Antibody Fv variants against a competence-specific genes regulator

The target is the competence-specific genes regulator from Gammaproteobacteria: MSDFSDFLREQFSHLGDVSVRRMFGGAGLFCDGLMFALVADEVVYLKVDDHNRAAFEEKELEPFVYQRKAQPVTLSYHRAPEEIFDDPDAARYWGRLALDAAVRGRKT

The starting antibody Fv, numbered sequentially along each chain: VH: EVQLVESGGGLVQPGRSLRLSCTASGFTLKDSIMDWVRQAPGKGLEWVAEIQNELKNYHTEYAESVKGRFTISRDDSKSIVYLQMNSLRTEDTALYYCTRYAIYDDGDRGLIFDLVWGKGTTVTVSS VL: DIQMTQSPSSVSASVGDRVTITCRASQSISNSLNWYQQKPGKAPKLLIYKASNLKSGVPSRFSGSGSGTDFTLTISSLQPEDFASYFCQQEYSAVSTFGGGTKVEME

Structure prediction before any mutation:
């Protein structure tokens, strides 16, 4: 558990009970058992689906890419805008976009 | 459950051809990167070939030892990956494994890194 | 192609021993190295990916370290089920290669 992960739990605490799990050599952020964010190399990536993708693409927020050989693997998590770190309203807005995508993808 | 089942192995003479199949179940093949890896009797592992998913336009790559003789292909609608092996040599004798590489979002469990191996199919090239 | 030199080729050990296996790449592969365990008659099982990341469900006595050209798999306290062969694999280049393997045997 890193200080950065503790910071992010607090930054997104308005979503609910946020927890952190180790994965992919970084961490996953979960709310109510649903993963909504990925942290890798101190960069935050938020869950994206067909409903919220336009918001991320409009701001040119690139997807997380897992490097494998010369062929990168692109995941449906996109870089969070920098304002989430120092603007609580931004953290609320973008965090909600990601959590809503996680809720839509939930297997019932 | 995720499962890979290889078939099509057998005893063949040098110079002949054989086509292996890898039948996939329990996941969506079209999003997966698929490989063949072989293991000669009593020897280590040798990577043979890889085929990328649709996002990478199904690009293929081959080990130097098989380049020009083997062709990997896939039919995502049938959930099958193939290895066409031409001009077989005795050194191609091995247990051939199909493997699946995927990183996907499971919903409830979050991101999953998955690397699945089949049980293999034996190819014996002998006069 | 990137050659992977794995050592030792075999090791005799007892339950409770610390076992160290090394892999050296002929050029830098950053952290793009996997470790596998294989028991006789079975397909290989992934233990560690990207040099140091433990695959889900793998016991914590397994650890990996290294970057660049030199990599190590460590079993901190050998258990009876750990007697097996171990292989490293680079996935840095488009042409993947495996090390020659290390057989861990009961002394």
């Amino acid at each position: 558990m890193s200080d950065f992960s503790d910071f992010l739990r607090e930054q997104f605490s308005h979503l609910g009970d946020v927890s952190v799990r180790r994965m992919f050599g970084g961490a996953g952020l979960f709310c109510d058992g649903l993963m909504f964010a990925l942290v890798a190399d101190e960069v935050v990536y938020l869950k994206v689906d067909d409903h919220n993708r336009a918001a991320f693409e409009e701001k040119e927020l690139e997807p997380f890419v897992y490097q494998r050989k010369a062929q990168p693997v692109t995941l449906s998590y996109h870089r969070a805008p920098e304002e989430i770190f120092d603007d609580p309203d931004a953290a609320r807005y973008w965090g909600r976009l990601a959590l809503d995508a996680a809720v839509r993808g939930r297997k019932t | 459950e995720v499962q890979l089942v290889e078939s099509g192995g057998g005893l063949v003479q040098p110079g002949r051809s054989l086509r292996l199949s890898c039948t996939a179940s329990g996941f969506t093949l079209k999003d997966s990167i698929m490989d063949w890896v072989r293991q000669a009797p009593g020897k280590g592992l040798e990577w043979v070939a890889e085929i990328q998913n649709e996002l990478k336009n199904y690009h293929t790559e081959y080990a130097e030892s098989v380049k020009g003789r083997f062709t990997i292909s896939r039919d995502d609608s049938k959930s099958i990956v193939y290895l066409q092996m031409n001009s077989l040599r005795t050194e191609d004798t091995a247990l051939y494994y199909c493997t699946r590489y995927a990183i996907y979002d499971d919903g409830d469990r979050g991101l999953i890194f998955d690397l699945v191996w089949g049980k293999g199919t034996t190819v014996t090239v002998s006069s | 192609d990137i050659q992977m030199t794995q050592s030792p080729s075999s090791v005799s050990a007892s339950v409770g021993d610390r076992v160290t296996i090394t892999c050296r790449a002929s050029q830098s592969i950053s952290n793009s190295l996997n470790w596998y365990q294989q028991k006789p008659g079975k397909a290989p099982k992934l233990l560690i990916y990207k040099a140091s990341n433990l695959k889900s469900g793998v016991p914590s006595r397994f650890s990996g370290s290294g970057s660049g050209t030199d990599f190590t798999l460590t079993i901190s306290s050998l258990q009876p089920e750990d007697f097996a062969s171990y292989f490293c694999q680079q996935e840095y280049s488009a042409v993947s290669t495996f090390g020659g393997g290390t057989k861990v045997e009961m002394e």

The structures and effects on binding described here are a prediction model's estimates, presumably reasonable but not measured.

1. What happens when heavy Y101H puts histidine into CDR-H3 of the starting design? Result: The substitution is predicted to be very harmful. Heavy Tyr101 rests against target Tyr66 and Arg68, whereas the histidine candidate cannot be placed on the target with confidence. A smaller, more polar ring is probably a poor partner for these two side chains. The starting design remains the running best.

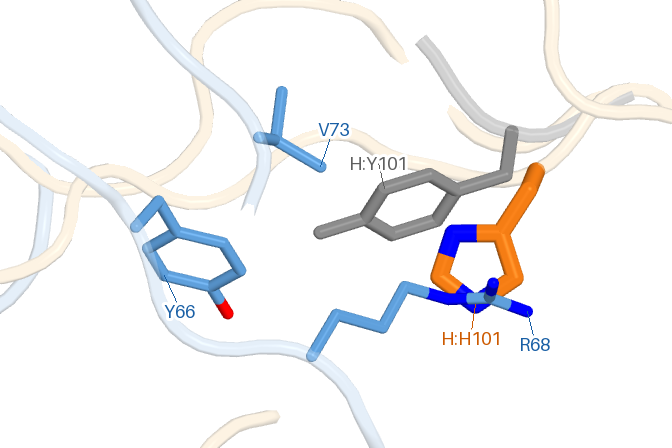
Heavy Y101H laid onto the starting design's pose, with the old side chain in gray, the new one in orange, and target Tyr66, Arg68 and Val73 in blue. Throughout, dashed lines are the polar contacts of just the one model drawn; the discussion ignores those that don't recur across predictions.

2. How does the complex respond to heavy D35K, a charge reversal in CDR-H1? Result: The modelled interaction gets much weaker. Heavy Asp35 forms salt bridges with both target Arg68 and Lys69, and with lysine in its place no reliable binding arrangement emerges. The likely cause is that a positive charge now faces two other positive charges, turning attraction into repulsion. Aspartate stays.

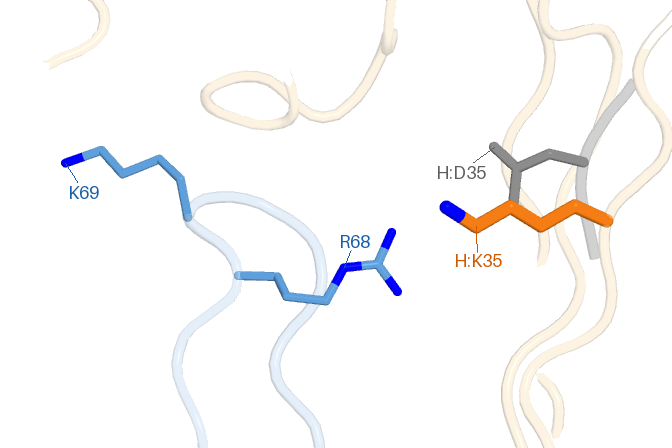
Heavy D35K beside target Arg68 and Lys69.

3. What is the effect of heavy F113L, which trades an aromatic side chain in CDR-H3 for a branched aliphatic one? Result: It is expected to help. Heavy Phe113 lies against target Phe24, while the leucine meets target Tyr66 instead. Elsewhere in the loop, heavy Ile103 reaches target Val73, heavy Gly107 makes a backbone-to-backbone hydrogen bond with target Met35, and the backbone of heavy Asp108 bonds to target Arg21. Heavy Glu50 loses its packing against target Lys69. Leucine may let the whole loop settle more closely, and this candidate becomes the running best.

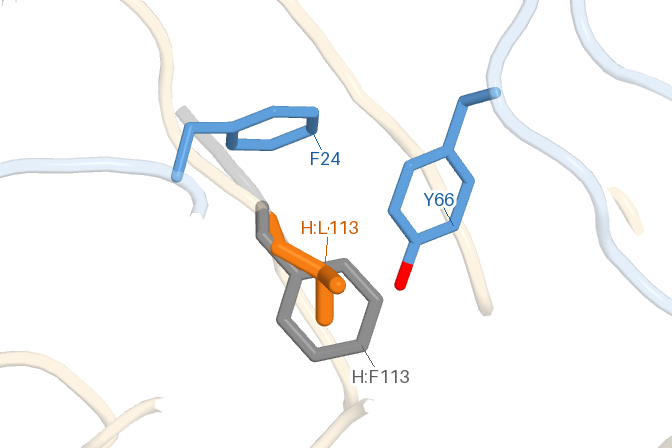
Heavy F113L with target Phe24 and Tyr66.

4. Does it matter if heavy D108E lengthens an acidic side chain in CDR-H3 by one carbon? Result: The substitution is predicted to stabilize the complex. Both residues make the same hydrogen bond from their backbone to target Arg21, so the contacts do not explain the gain. Heavy D108E joins F113L in the running best.

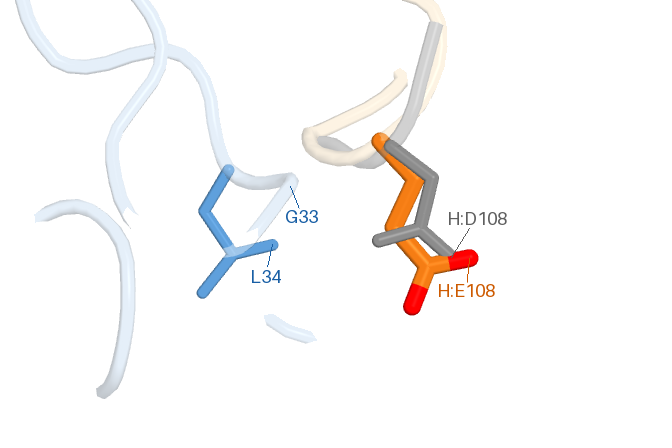
Heavy D108E near target Gly33 and Leu34.

5. What follows when heavy G107S adds a small polar side chain to CDR-H3? Result: The modelled interaction is about as strong as before. Serine keeps glycine's backbone bond with target Met35, adds a hydrogen bond to the backbone of target Ala102, and touches target Arg106. Heavy Glu108 also meets target Arg106 but loses its bond to target Arg21. These gains and losses may cancel, and the running best keeps glycine.

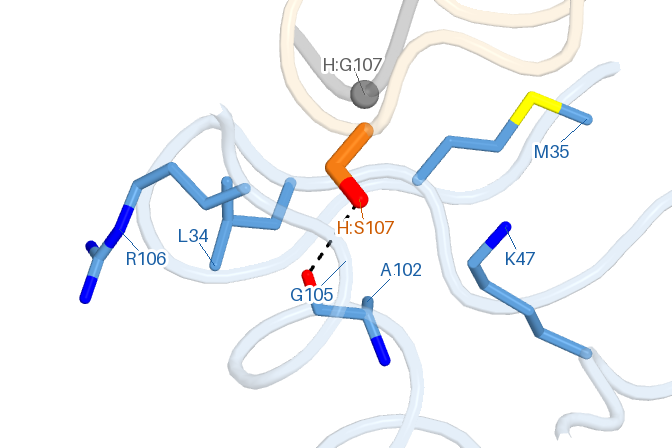
Heavy G107S among target residues including Met35, Ala102 and Arg106.

6. How does the design fare when heavy Y101F removes the hydroxyl from this CDR-H3 ring? Result: The change is predicted to be helpful. In the running best, heavy Tyr101 packs only against target Arg68, while phenylalanine engages both Arg68 and Tyr66. Heavy Leu113 and light Tyr49 also pick up contact with target Tyr66 in this comparison, although heavy Ile103 lets go of target Val73. Taken with the histidine candidate, this suggests that the site prefers a six-membered, largely nonpolar ring and has no need for the hydroxyl. Heavy Y101F is carried forward.

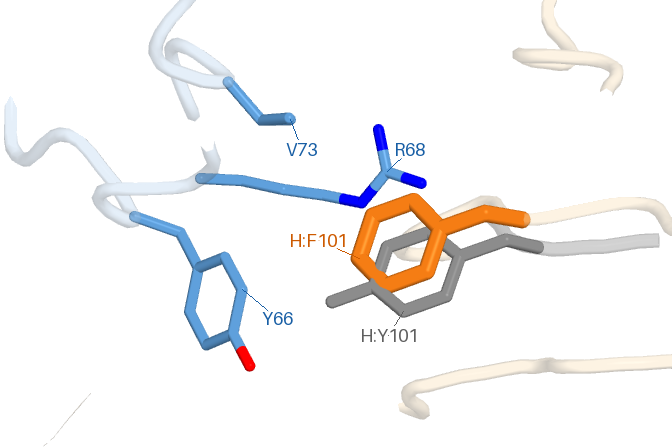
Heavy Y101F with target Tyr66, Arg68 and Val73.

7. What does shortening a CDR-H2 side chain with heavy L55A do? Result: It is predicted to be harmless, with no benefit either. Neither leucine nor alanine makes lasting contact with the target, so there is presumably little to lose here. The running best is unchanged.

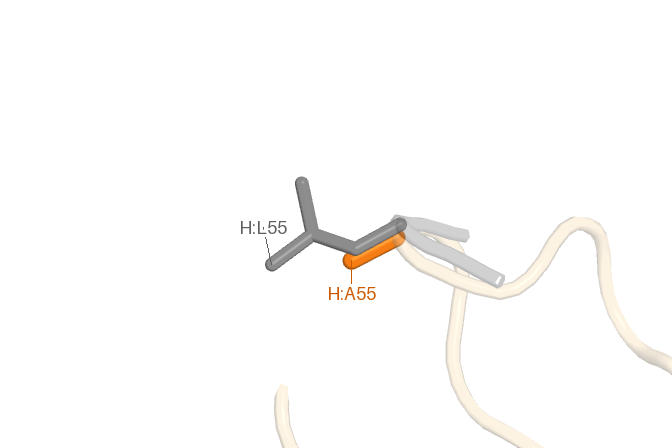
Heavy L55A, with no target residue close enough to be drawn.

8. How does heavy G107S behave now that the running best carries heavy Phe101? Result: It is again expected neither to help nor to hurt. The backbone bond with target Met35 persists, and serine both touches target Ala102 and hydrogen-bonds to its backbone. Heavy Glu108 gains contact with target Arg106. The new hydrogen bond may only repay the cost of taking a hydroxyl out of water, which would fit both serine candidates. Glycine is retained.

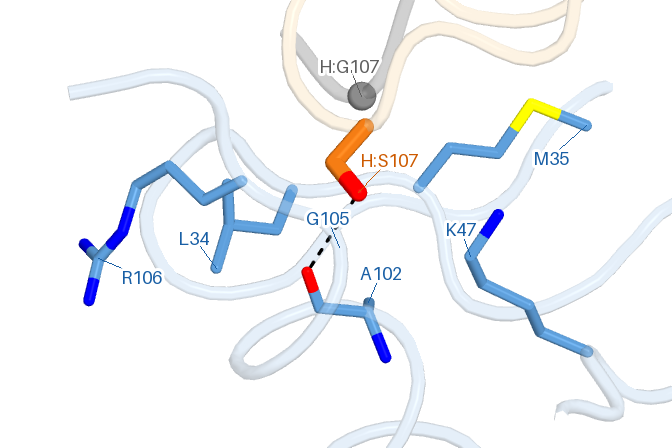
Heavy G107S with nearby target residues, including Met35, Ala102 and Arg106.

9. What comes of heavy I33A, which removes hydrophobic bulk from CDR-H1? Result: The predicted stability of the complex hardly moves. Heavy Ile33 only grazes target Arg68 and Val73, and alanine has no persistent contact. Light Tyr49 gains packing against target Phe24 and a hydrogen bond to its backbone, without a net benefit. The isoleucine seems to contribute little, and the substitution is not adopted.

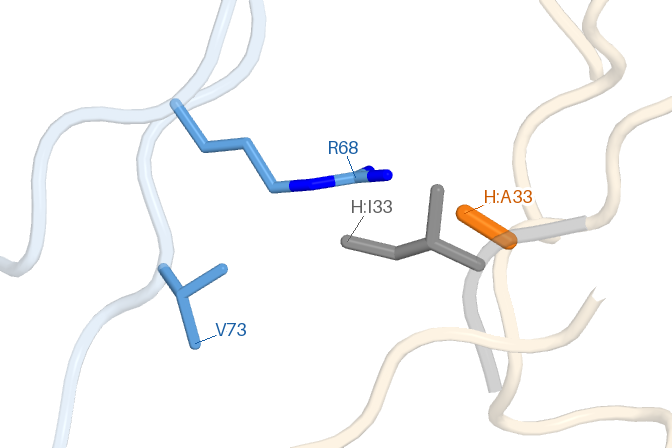
Heavy I33A near target Arg68 and Val73.

10. How does a positive charge in CDR-L3, introduced by light Y92R, affect the complex? Result: The substitution is predicted to be neutral. Tyrosine and arginine alike make only glancing contact with target Lys69. Unlike heavy position 35, this position probably lies too far toward the edge for its charge to matter. The running best keeps tyrosine.

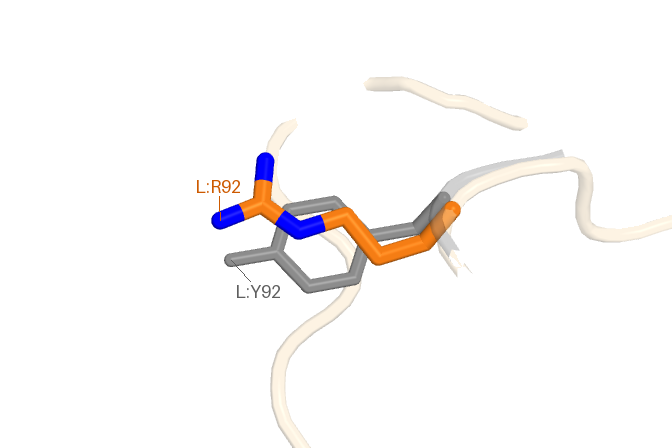
Light Y92R, with no target residue within drawing distance.

11. What happens when light S96G removes a small side chain from CDR-L3? Result: The modelled interaction stays much the same. Serine just brushes target Lys69, as does glycine. Heavy Glu50 loses its packing against that lysine, apparently at little cost. The candidate is not carried forward.

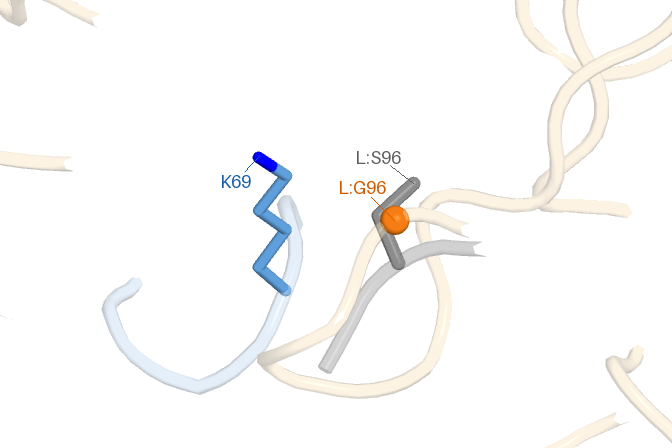
Light S96G beside target Lys69.

12. What is the effect of light Y92H, which puts a smaller ring into CDR-L3? Result: It is expected to make no real difference. Histidine, like tyrosine, scarcely reaches target Lys69. With three different side chains faring alike, light position 92 looks tolerant, and the running best stands.

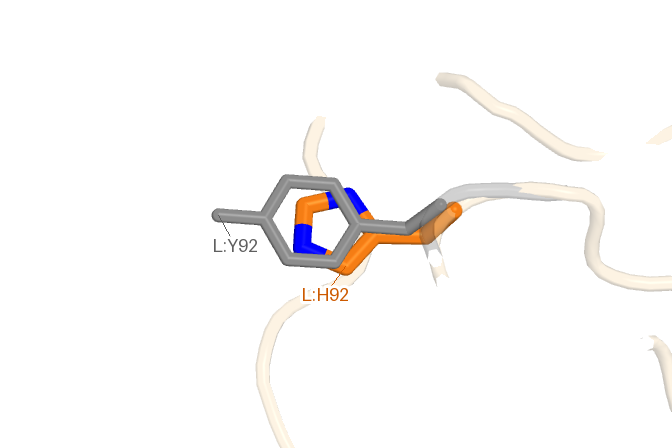
Light Y92H, with no target residue near enough to appear.

13. How does the design respond to heavy L111G in CDR-H3? Result: The substitution is predicted to destabilize the complex severely. Heavy Leu111 nestles among target Phe24, Met35, Leu38, Leu75 and Tyr77, and the glycine candidate yields no trustworthy model of the complex. Removing the side chain probably leaves this hydrophobic pocket empty and may also loosen the loop. Leucine stays.

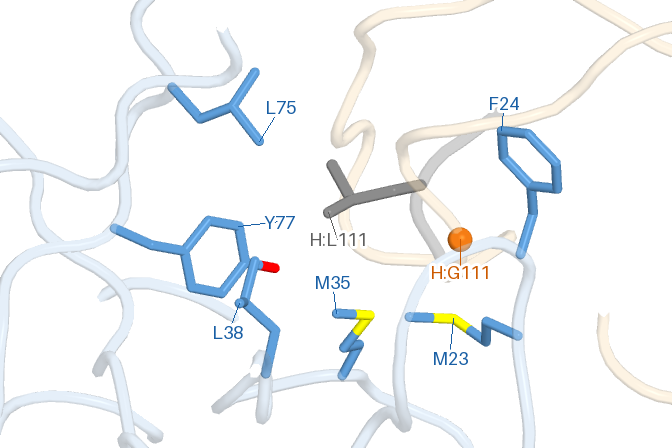
Heavy L111G with target Met23, Phe24, Met35, Leu38, Leu75 and Tyr77.

14. What does heavy L111V do at the same position? Result: Valine is predicted to be harmless. It no longer reaches target Leu38 but keeps leucine's contacts with target Phe24, Met35, Leu75 and Tyr77. In addition, heavy Ile103 meets target Val73, and light Asn53 rests against target Gly25. A shorter branched side chain seems to fill enough of the pocket, which glycine cannot do. With no predicted gain, the running best keeps leucine.

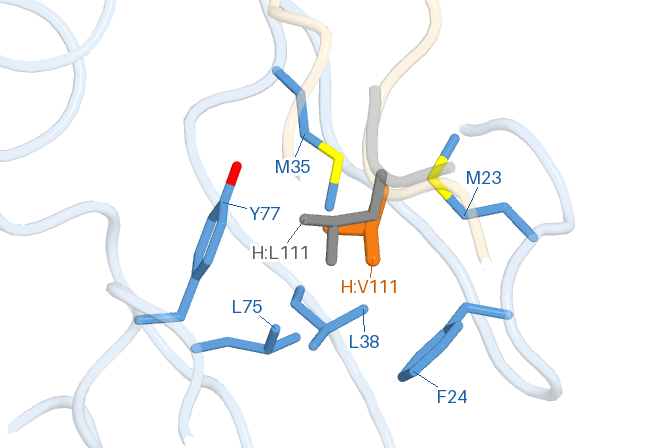
Heavy L111V with target Met23, Phe24, Met35, Leu38, Leu75 and Tyr77.

15. What follows when heavy E108Y exchanges an acid in CDR-H3 for an aromatic ring? Result: The modelled interaction is essentially unchanged. In the running best, heavy Glu108 bonds through its backbone to target Arg21 and lies against target Leu34. Tyrosine keeps both contacts and adds packing with target Gly33 and Arg106. Negative charge therefore seems unnecessary here, and reach beyond that of aspartate may matter more, though further bulk adds nothing. Glutamate is retained.

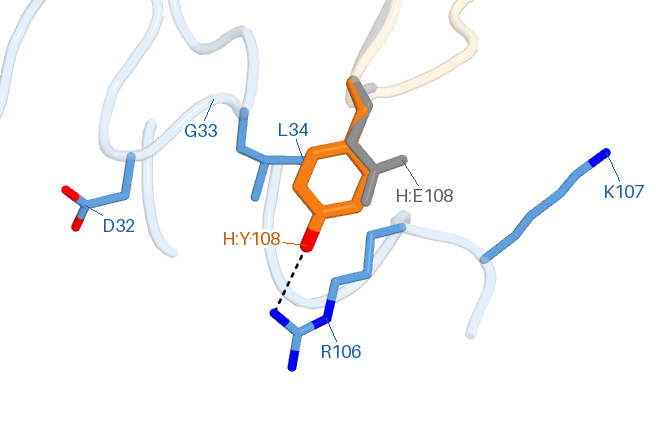
Heavy E108Y among target residues including Gly33, Leu34 and Arg106.

The best design overall carries heavy Y101F/D108E/F113L. Its interface is modelled with confidence, and its predicted interaction is much stronger than that of the starting design.

Its sequence is: VH: EVQLVESGGGLVQPGRSLRLSCTASGFTLKDSIMDWVRQAPGKGLEWVAEIQNELKNYHTEYAESVKGRFTISRDDSKSIVYLQMNSLRTEDTALYYCTRFAIYDDGERGLILDLVWGKGTTVTVSS VL: DIQMTQSPSSVSASVGDRVTITCRASQSISNSLNWYQQKPGKAPKLLIYKASNLKSGVPSRFSGSGSGTDFTLTISSLQPEDFASYFCQQEYSAVSTFGGGTKVEME

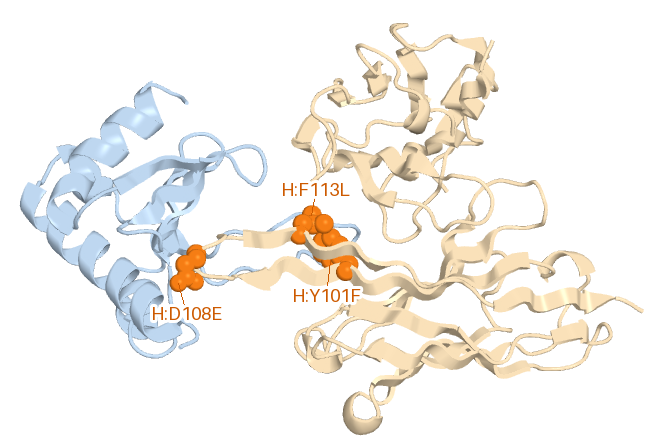
The whole final complex, with the target in pale blue, the binder in pale orange, and the side chains that differ from the start as orange spheres.

The predictions favor a binder that meets target Arg68 and Lys69 with acidic side chains. Heavy Asp35 and Glu50 form salt bridges with both, and light Glu91 forms another with target Arg68. They also favor nonpolar packing from CDR-H3: leucine or valine at heavy 111 for the pocket around target Phe24, Met35 and Leu75, phenylalanine at heavy 101 against target Tyr66 and Arg68, and leucine over phenylalanine at heavy 113.

Heavy 107 and 108 make hydrogen bonds through their backbones, with glycine or serine suiting the former and glutamate or tyrosine the latter. Heavy Ile103 adds hydrophobic packing, and heavy Asp105 pairs with target Lys47 and Tyr77, although no candidate tests either. Heavy 33 and 55 and light 92 and 96 accept the substitutions tried without predicted gain. The changes to avoid, according to the predictions, are a positive charge at heavy 35, histidine at heavy 101 and loss of the hydrophobic side chain at heavy 111.